# A nanobody against a viral hydroxyacid dehydrogenase

An arginine stands out on an exposed strand of the target, a viral hydroxyacid dehydrogenase. It offers a positive charge beside backbone groups that a binder can pair with, while a neighbouring helix supplies both polar and hydrophobic side chains.

Target sequence: MQFSVLKAKAVELDEFFLEMYVGGKRQFIQATVTPGKWEPQITDRHRTQLAEALGGKPHLVIYDRTNERIFAVQPRFVNSIQPLNSVF

Starting nanobody: QVQLVESGGGLVQAGGSLKVSCAASGRTSSIVLMAWFRQAPGKEREFVSGINRGGNTYYADSVKGRFTISRDNTKNTVSLQMDSLKPEDTAVYYCAASEIESPLPGLEKLYQYWGQGTQVTVSS

Predicted starting complex, target first:
């Protein structure tokens, strides 16, 4: 998926499902770009460190609610992004 | 804010086994990934193994099948059981911890907290 599309959709939805392929394995996660009050906050320090670790490659920083982690997802691993109400 | 202390390093003969451990203290509730890196003399530090909060494990190809990473959920302790040791496993082993993850856990710059290292020496 193109990064601009992923980022625009993630901001529009705020909360979403991601379908990812990592190492040939399909994964589904529920995530948000805006963690709730009682969830870990995504800080500027986190963003800077991920940018350095990934060598400036495009990535979306999310809170992964399924695995309870701050996570950097690269567009190349994302197959789809969907609203929460599209999965029952 | 988080301190990591390694233990269990030492001298062992080739083909032998050794277990190194890493105890985390301080504000450990934010840690989602712990890993072992190693650095041999004159070489770059390289990823060895990692374990995340969900229990997923990761191994470098060079140690897969010989090393086993584990976590004690009650003590914030991560251990690396190293079996079938080879002279090329000789290195300082560093514990590292991260508040963040990516699909690629072997990225050194992903980790915020580092121990001082423990020496592992494998004699031929």
């Amino acid at each position: 998926m193109q990064f601009s599309v992923l980022k625009a959709k993630a901001v529009e939805l705020d909360e979403f499902f991601l379908e990812m392929y990592v190492g040939g394995k399909r994964q589904f996660i529920q995530a948000t770009v805006t963690p709730g009050k009682w969830e870990p906050q995504i800080t500027d320090r986190h963003r800077t460190q991920l940018a350095e670790a990934l060598g400036g490659k495009p990535h979306l920083v999310i809170y992964d609610r399924t695995n309870e982690r701050i996570f950097a997802v690269q567009p190349r691993f994302v197959n789809s992004i969907q609203p929460l109400n599209s999965v029952f | 804010q988080v301190q990591l202390v390694e233990s269990g390093g030492g001298l062992v003969q080739a083909g032998g086994s050794l277990k190194v451990s890493c105890a985390a203290s301080g504000r450990t509730s934010s840690i989602v990934l712990m890993a072992w890196f190693r650095q041999a003399p004159g070489k770059e530090r390289e990823f060895v193994s990692g374990i995340n909060r969900g229990g997923n494990t990761y191994y470098a190809d060079s140690v897969k099948g010989r090393f086993t990473i584990s976590r004690d959920n009650t003590k914030n302790t991560v251990s690396l059981q190293m079996d079938s040791l080879k002279p090329e496993d000789t290195a300082v082993y560093y514990c590292a911890a991260s508040e963040i993850e990516s699909p690629l856990p072997g990225l050194e710059k992903l980790y915020q907290y580092w121990g001082q290292g423990t020496q592992v020496t494998v004699s031929s």

All structures and outcomes here are computed predictions, with no measured affinities behind them. Numbering runs sequentially along each chain and follows no antibody scheme.

The arginine is target R69. In the starting model it meets binder V32 of CDR1 and forms a salt bridge with binder E101 of CDR3, the loop that supplies most of the interface. Each variant is compared with the parent sequence, meaning the best design so far.

## The target helix and the rim of the site

Q: What happens with K109->Y in the binder's CDR3?

A: It is predicted to destabilize the complex severely. Binder K109 lies against target E52 and A53, and its backbone hydrogen-bonds to target Q49. With tyrosine, the nanobody cannot be placed reliably. A flexible, positive side chain probably suits the surroundings of acidic E52 better than a bulky ring.

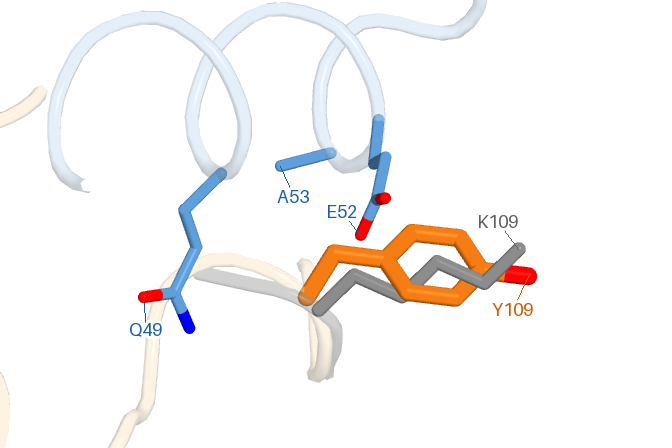
K109->Y is overlaid on the parent's pose near target Q49, E52 and A53, with the old side chain gray, the new one orange and target residues blue. Here and below, any dashes link polar atoms that lie close in one sampled model; the text follows the consensus of the predictions, so the two can differ.

Q: How does R53->Y in CDR2 fare?

A: This variant is predicted to bind more weakly. Binder R53 only grazes target E68, and tyrosine finds no lasting partner. The loss of a loose attraction between opposite charges may contribute.

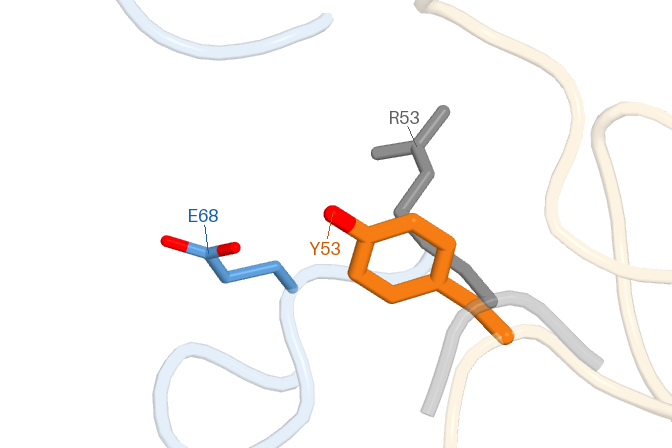
R53->Y is shown with target E68.

Q: What does Q112->Y in CDR3 do?

A: It is predicted to stabilize the complex, and the variant becomes the parent sequence. Binder Q112 touches and hydrogen-bonds to target Q49, whereas tyrosine rests against both target R45 and Q49. Binder E99 gains a salt bridge to R45, although binder K109 loses its backbone bond to Q49. The ring may help hold the arginine where the glutamate can reach it.

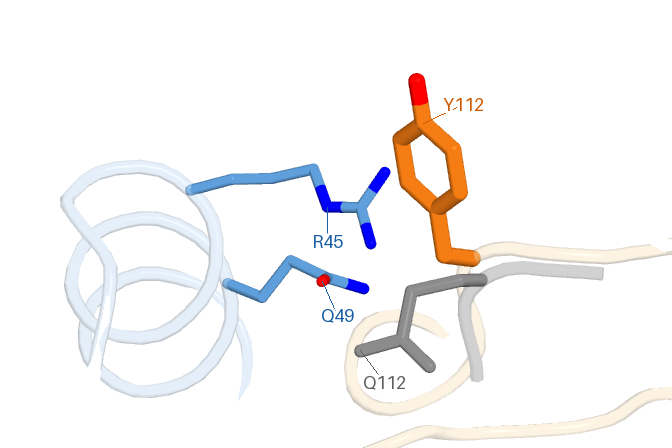
Q112->Y appears beside target R45 and Q49.

Q: What if that position becomes positive, through Y112->R?

A: The predicted effect is neutral, so tyrosine stays. Arginine still lies against target R45, but brings like charges together and leaves target Q49. Binder E99 loses its hydrogen bond to target H46, while binder L104 and L107 gain contact with target F77 and L54, respectively. These gains and losses may cancel.

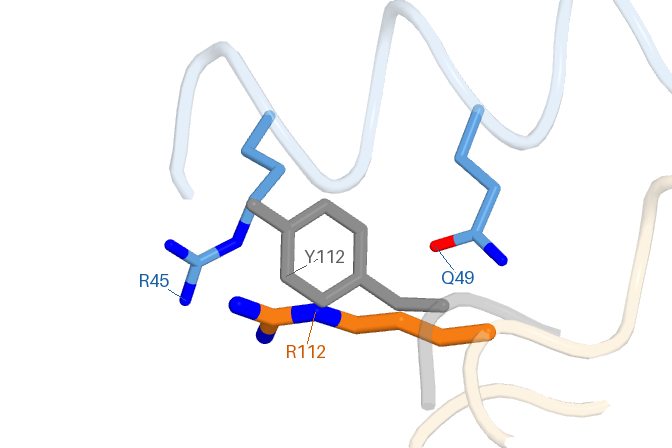
Y112->R is drawn with target R45 and Q49.

Q: And a larger ring, with Y112->W?

A: The predicted effect is negative. Tryptophan covers target R45 and Q49 as tyrosine does, and binder K109 even recovers its backbone bond to Q49. The contacts do not explain the decline.

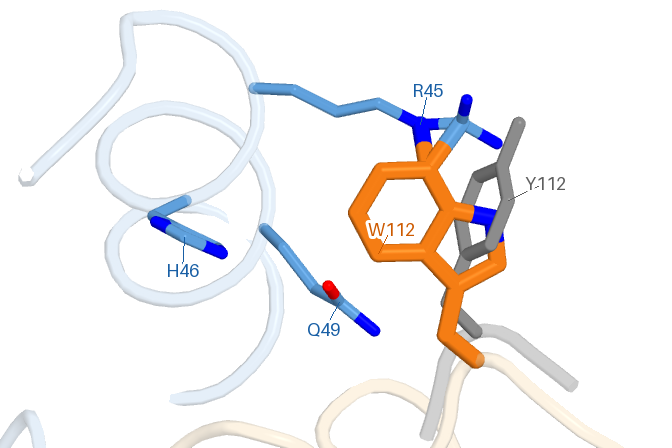
Y112->W is shown near target R45, H46 and Q49.

Q: What follows from E99->N in CDR3?

A: Much weaker binding is predicted. Binder E99 forms a salt bridge with target R45 and a hydrogen bond with target H46, and the asparagine variant has no dependable binding geometry. Asparagine is both shorter and uncharged, so this variant alone cannot separate reach from charge.

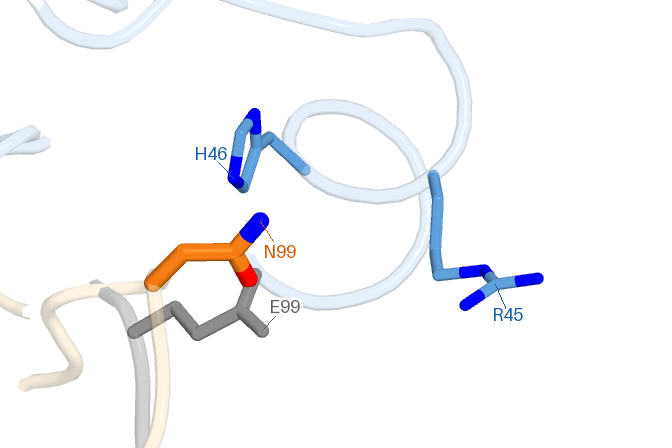
E99->N appears with target R45 and H46.

Q: How does the complex respond to L104->N in CDR3?

A: Predicted binding is essentially unchanged, and the substitution is not kept. Binder L104 just brushes target Q74, while asparagine makes no persistent contact. In this parent sequence, the leucine seems to contribute little.

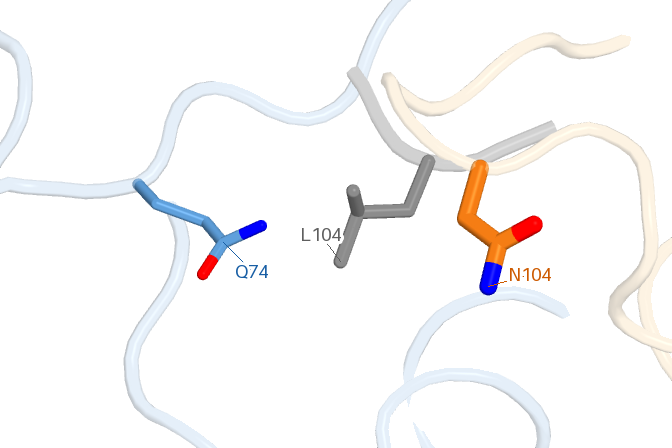
L104->N is drawn beside target Q74.

Q: What about E99->Q, which preserves the side chain's length?

A: This is predicted to destabilize the complex greatly. The parent's links to target R45 and H46 give way to a model with no trustworthy placement. Glutamine has nearly the shape of glutamate and can still form hydrogen bonds, which points to the negative charge as the missing feature.

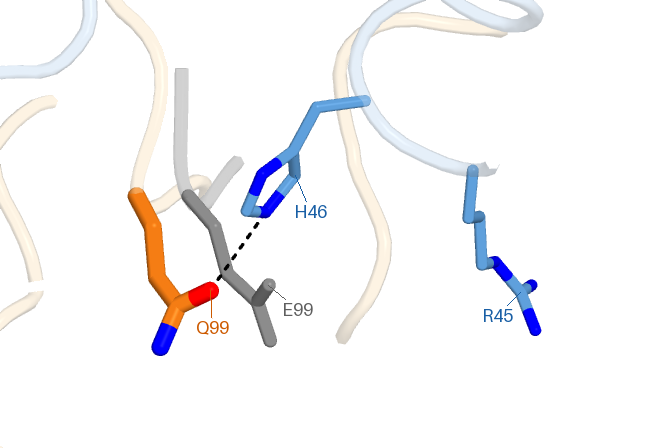
E99->Q is shown with target R45 and H46.

## The strand edge and the hydrophobic surface beside it

Q: What is the effect of V32->S in CDR1?

A: The variant is predicted to bind more tightly and becomes the parent sequence. Binder V32 sits against target R69, which serine only skims, and binder K109 regains its backbone bond to target Q49. A small polar group may be easier to accommodate beside the charged arginine, although the contacts do not establish a cause.

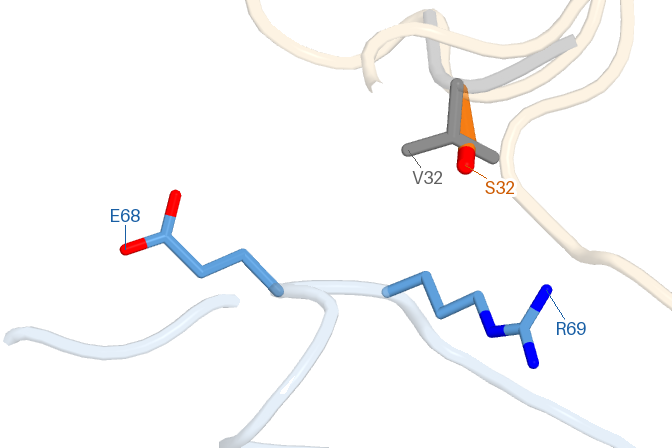
V32->S appears near target E68 and R69.

Q: How does E101->I in CDR3 turn out?

A: The predicted effect is strongly negative. Binder E101 lies along target R69 and F71, forms a salt bridge with R69, and pairs its backbone with those of target I70 and A72. With isoleucine, no convincing arrangement emerges. It has the same backbone groups, so the lost charge or its branched shape is the likelier cause.

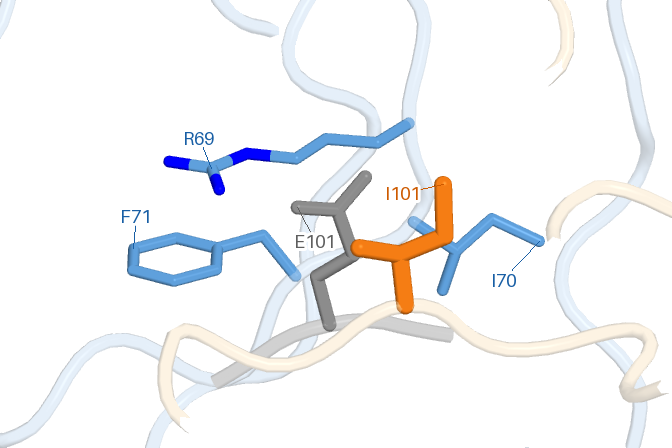
E101->I is drawn with target R69, I70 and F71.

Q: What happens when L110->A trims a CDR3 side chain?

A: Binding is predicted to be far weaker. Binder L110 hydrogen-bonds to target Q49 through its backbone, and the alanine variant cannot be positioned with any certainty. Since alanine could make the same bond, the leucine side chain may support the loop shape that presents it.

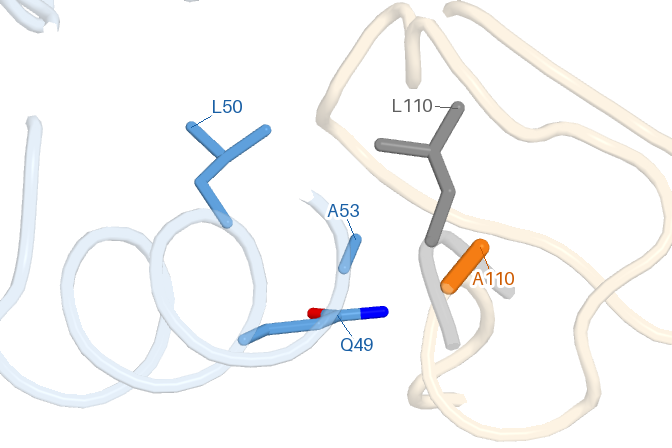
L110->A is shown near target Q49, L50 and A53.

Q: What comes of S102->M in CDR3?

A: It is predicted to stabilize the complex greatly and is carried into the parent sequence. Binder S102 makes only glancing contact with target L54, F71, A72 and Q74, whereas methionine settles against target L50, L54 and A72. Binder P103 also gains target V73, while binder I100 loses target Q49. The long, flexible side chain probably fills a hydrophobic space between helix and strand that serine leaves open.

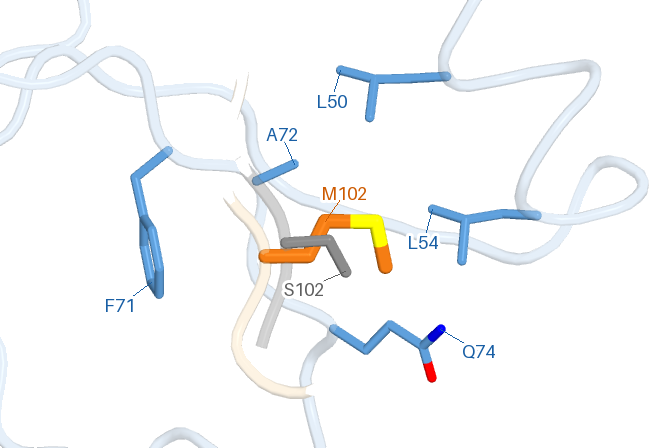
S102->M appears among target L50, L54, F71, A72 and Q74.

## The CDR3 flanks along the helix

Q: What does S98->N do?

A: The variant is predicted to bind far more weakly. Binder S98 scarcely reaches target Q49, and asparagine forms a hydrogen bond with it, but binder K109 loses its contact with target E52. The larger residue may disturb the loop, though the contacts hardly account for so large an effect. An added hydrogen bond does not guarantee a better design.

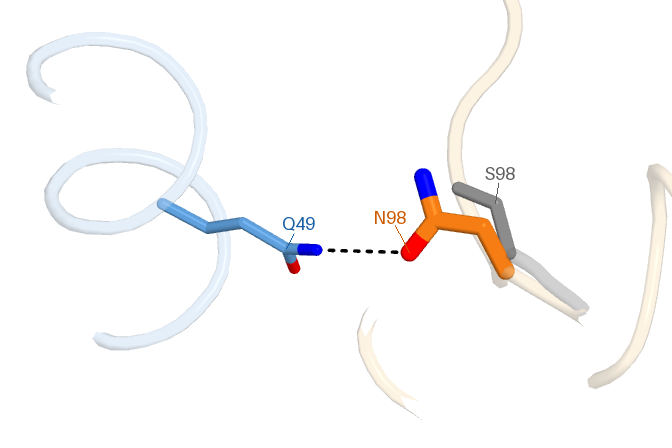
S98->N is drawn beside target Q49.

Q: How does a shorter acid fare, in E99->D?

A: No appreciable change in binding is predicted, and glutamate stays. Aspartate keeps the salt bridge to target R45 and the hydrogen bond to target H46, although binder Y113 loses a hydrogen bond to R45. Set beside the two amide variants, this suggests that charge matters more than length at position 99.

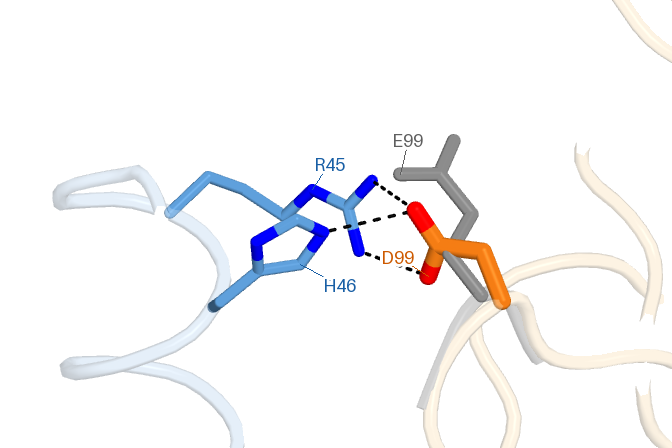
E99->D is shown with target R45 and H46.

Q: What about a longer amide at position 98, with S98->Q?

A: It is predicted to destabilize the complex. Serine's faint contact with target Q49 goes, and glutamine finds no stable replacement. Binder L110 gains contact with target Q49, L50 and A53, but binder M102 loses target L50 and binder K109 loses target E52. Both amides may be too large to leave the loop seated as it is with serine.

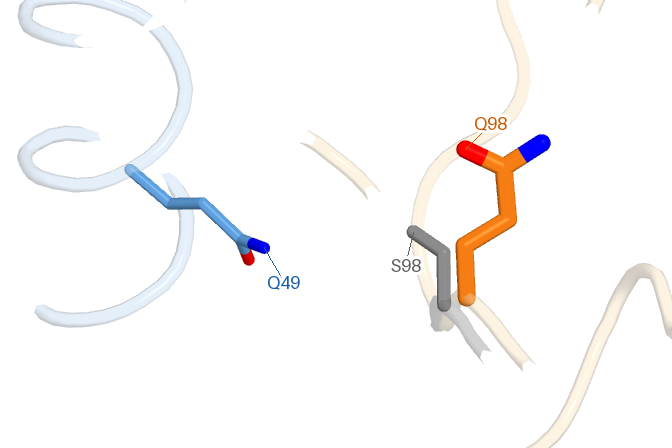
S98->Q appears next to target Q49.

Q: What results from exchanging isomers, with L110->I?

A: The predicted effect is negative. Both residues make the backbone hydrogen bond to target Q49, so the contacts offer no explanation. Together with the alanine variant, the result suggests that the loop depends on leucine's shape as well as its bulk.

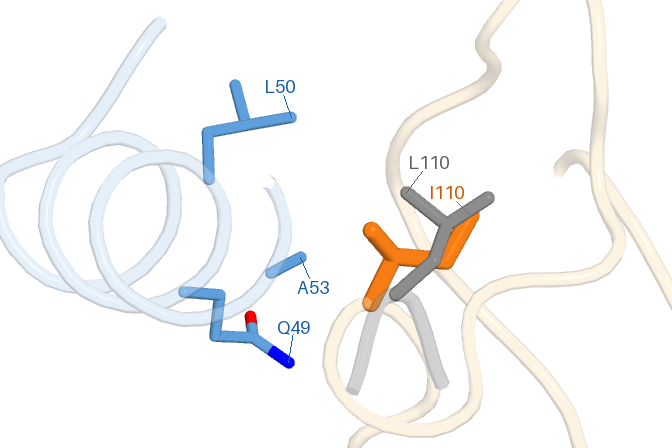
L110->I is drawn with target Q49, L50 and A53.

Q: How does L107->F affect the interface?

A: Weaker binding is predicted. Binder L107 lightly touches target A53 and L54, and phenylalanine brushes only A53. Binder I100 regains target Q49, but binder M102, P103 and L104 lose target A72, V73 and F77, respectively. The ring may shift the middle of CDR3 off its hydrophobic seat.

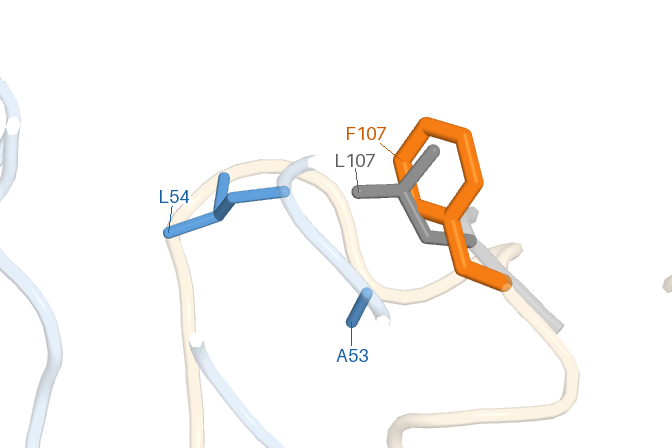
L107->F is shown near target A53 and L54.

Q: What is the outcome of Y112->K?

A: This variant is predicted to bind more weakly. Lysine gives up tyrosine's packing against target R45 and Q49 and puts a positive charge near R45. Binder Y113 loses its hydrogen bond to R45, and binder P103 loses target V73. Repulsion alone is an unlikely explanation, since arginine is tolerated here in an earlier parent sequence. The difference may be that arginine keeps some packing.

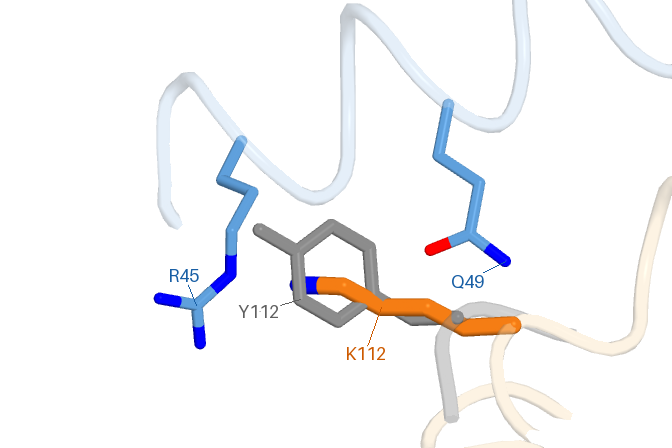
Y112->K appears with target R45 and Q49.

## CDR2 and the target's strands

Q: What does N52->W in CDR2 change?

A: The predicted effect is roughly neutral, and the substitution is not adopted. Binder N52 only just meets target R69, while tryptophan lies against target V22 and G23. Binder R53 gains a hydrogen bond to the backbone of target E68, and binder Y58 reaches G23. Binder P103 forms a backbone bond with G23 but loses V22. The added contacts bring no clear predicted benefit, and they do not reveal why.

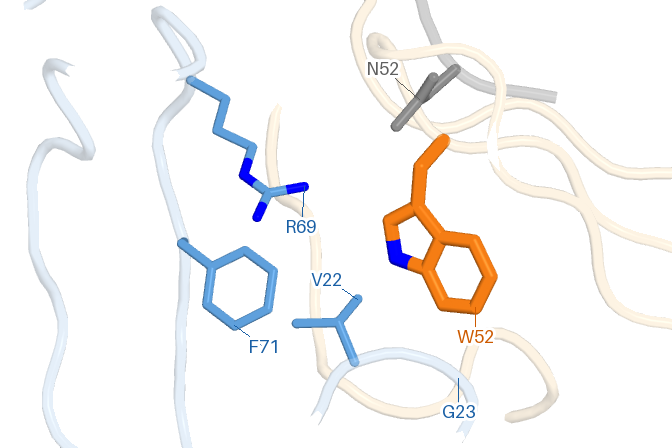
N52->W is drawn with target V22, G23, R69 and F71.

## The whole interface

The best design carries V32->S/S102->M/Q112->Y. It is predicted to bind far more tightly than the starting nanobody, and its interface is modelled with confidence.

Final sequence: QVQLVESGGGLVQAGGSLKVSCAASGRTSSISLMAWFRQAPGKEREFVSGINRGGNTYYADSVKGRFTISRDNTKNTVSLQMDSLKPEDTAVYYCAASEIEMPLPGLEKLYYYWGQGTQVTVSS

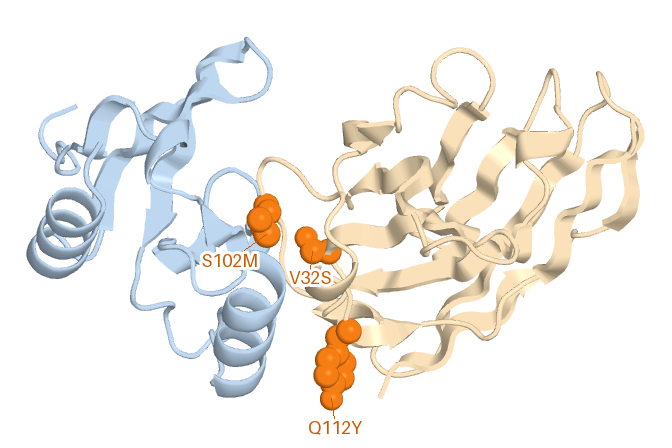
The final complex shows the target in pale blue and the binder in pale orange, with the side chains of V32->S/S102->M/Q112->Y as orange spheres.

The predictions favor a CDR3 that sets acids against the target's arginines. Binder position 99 calls for glutamate or aspartate to meet target R45 and H46. Binder E101 pairs with target R69 while its backbone joins the strand at I70 and A72.

Hydrophobic residues carry the middle of the interface. Binder I100 meets target H46, L50 and I70, and binder P103 and L104 cover the area around target F77. Methionine at binder position 102, the largest predicted gain, reaches target L50, L54 and A72. Along the helix, the models favor lysine at binder position 109, leucine at 107 and 110, and tyrosine at 112, with binder Y113 hydrogen-bonding to target R45. Serine is preferred at binder positions 32 and 98.

The predictions argue against neutralizing either acid, putting an amide at binder position 98, trimming or reshaping binder L110, and placing tryptophan or lysine at 112. They also disfavor the aromatic rings tried at binder positions 53, 107 and 109. Added bulk appears most useful where it fills hydrophobic space and leaves the charge pairs intact.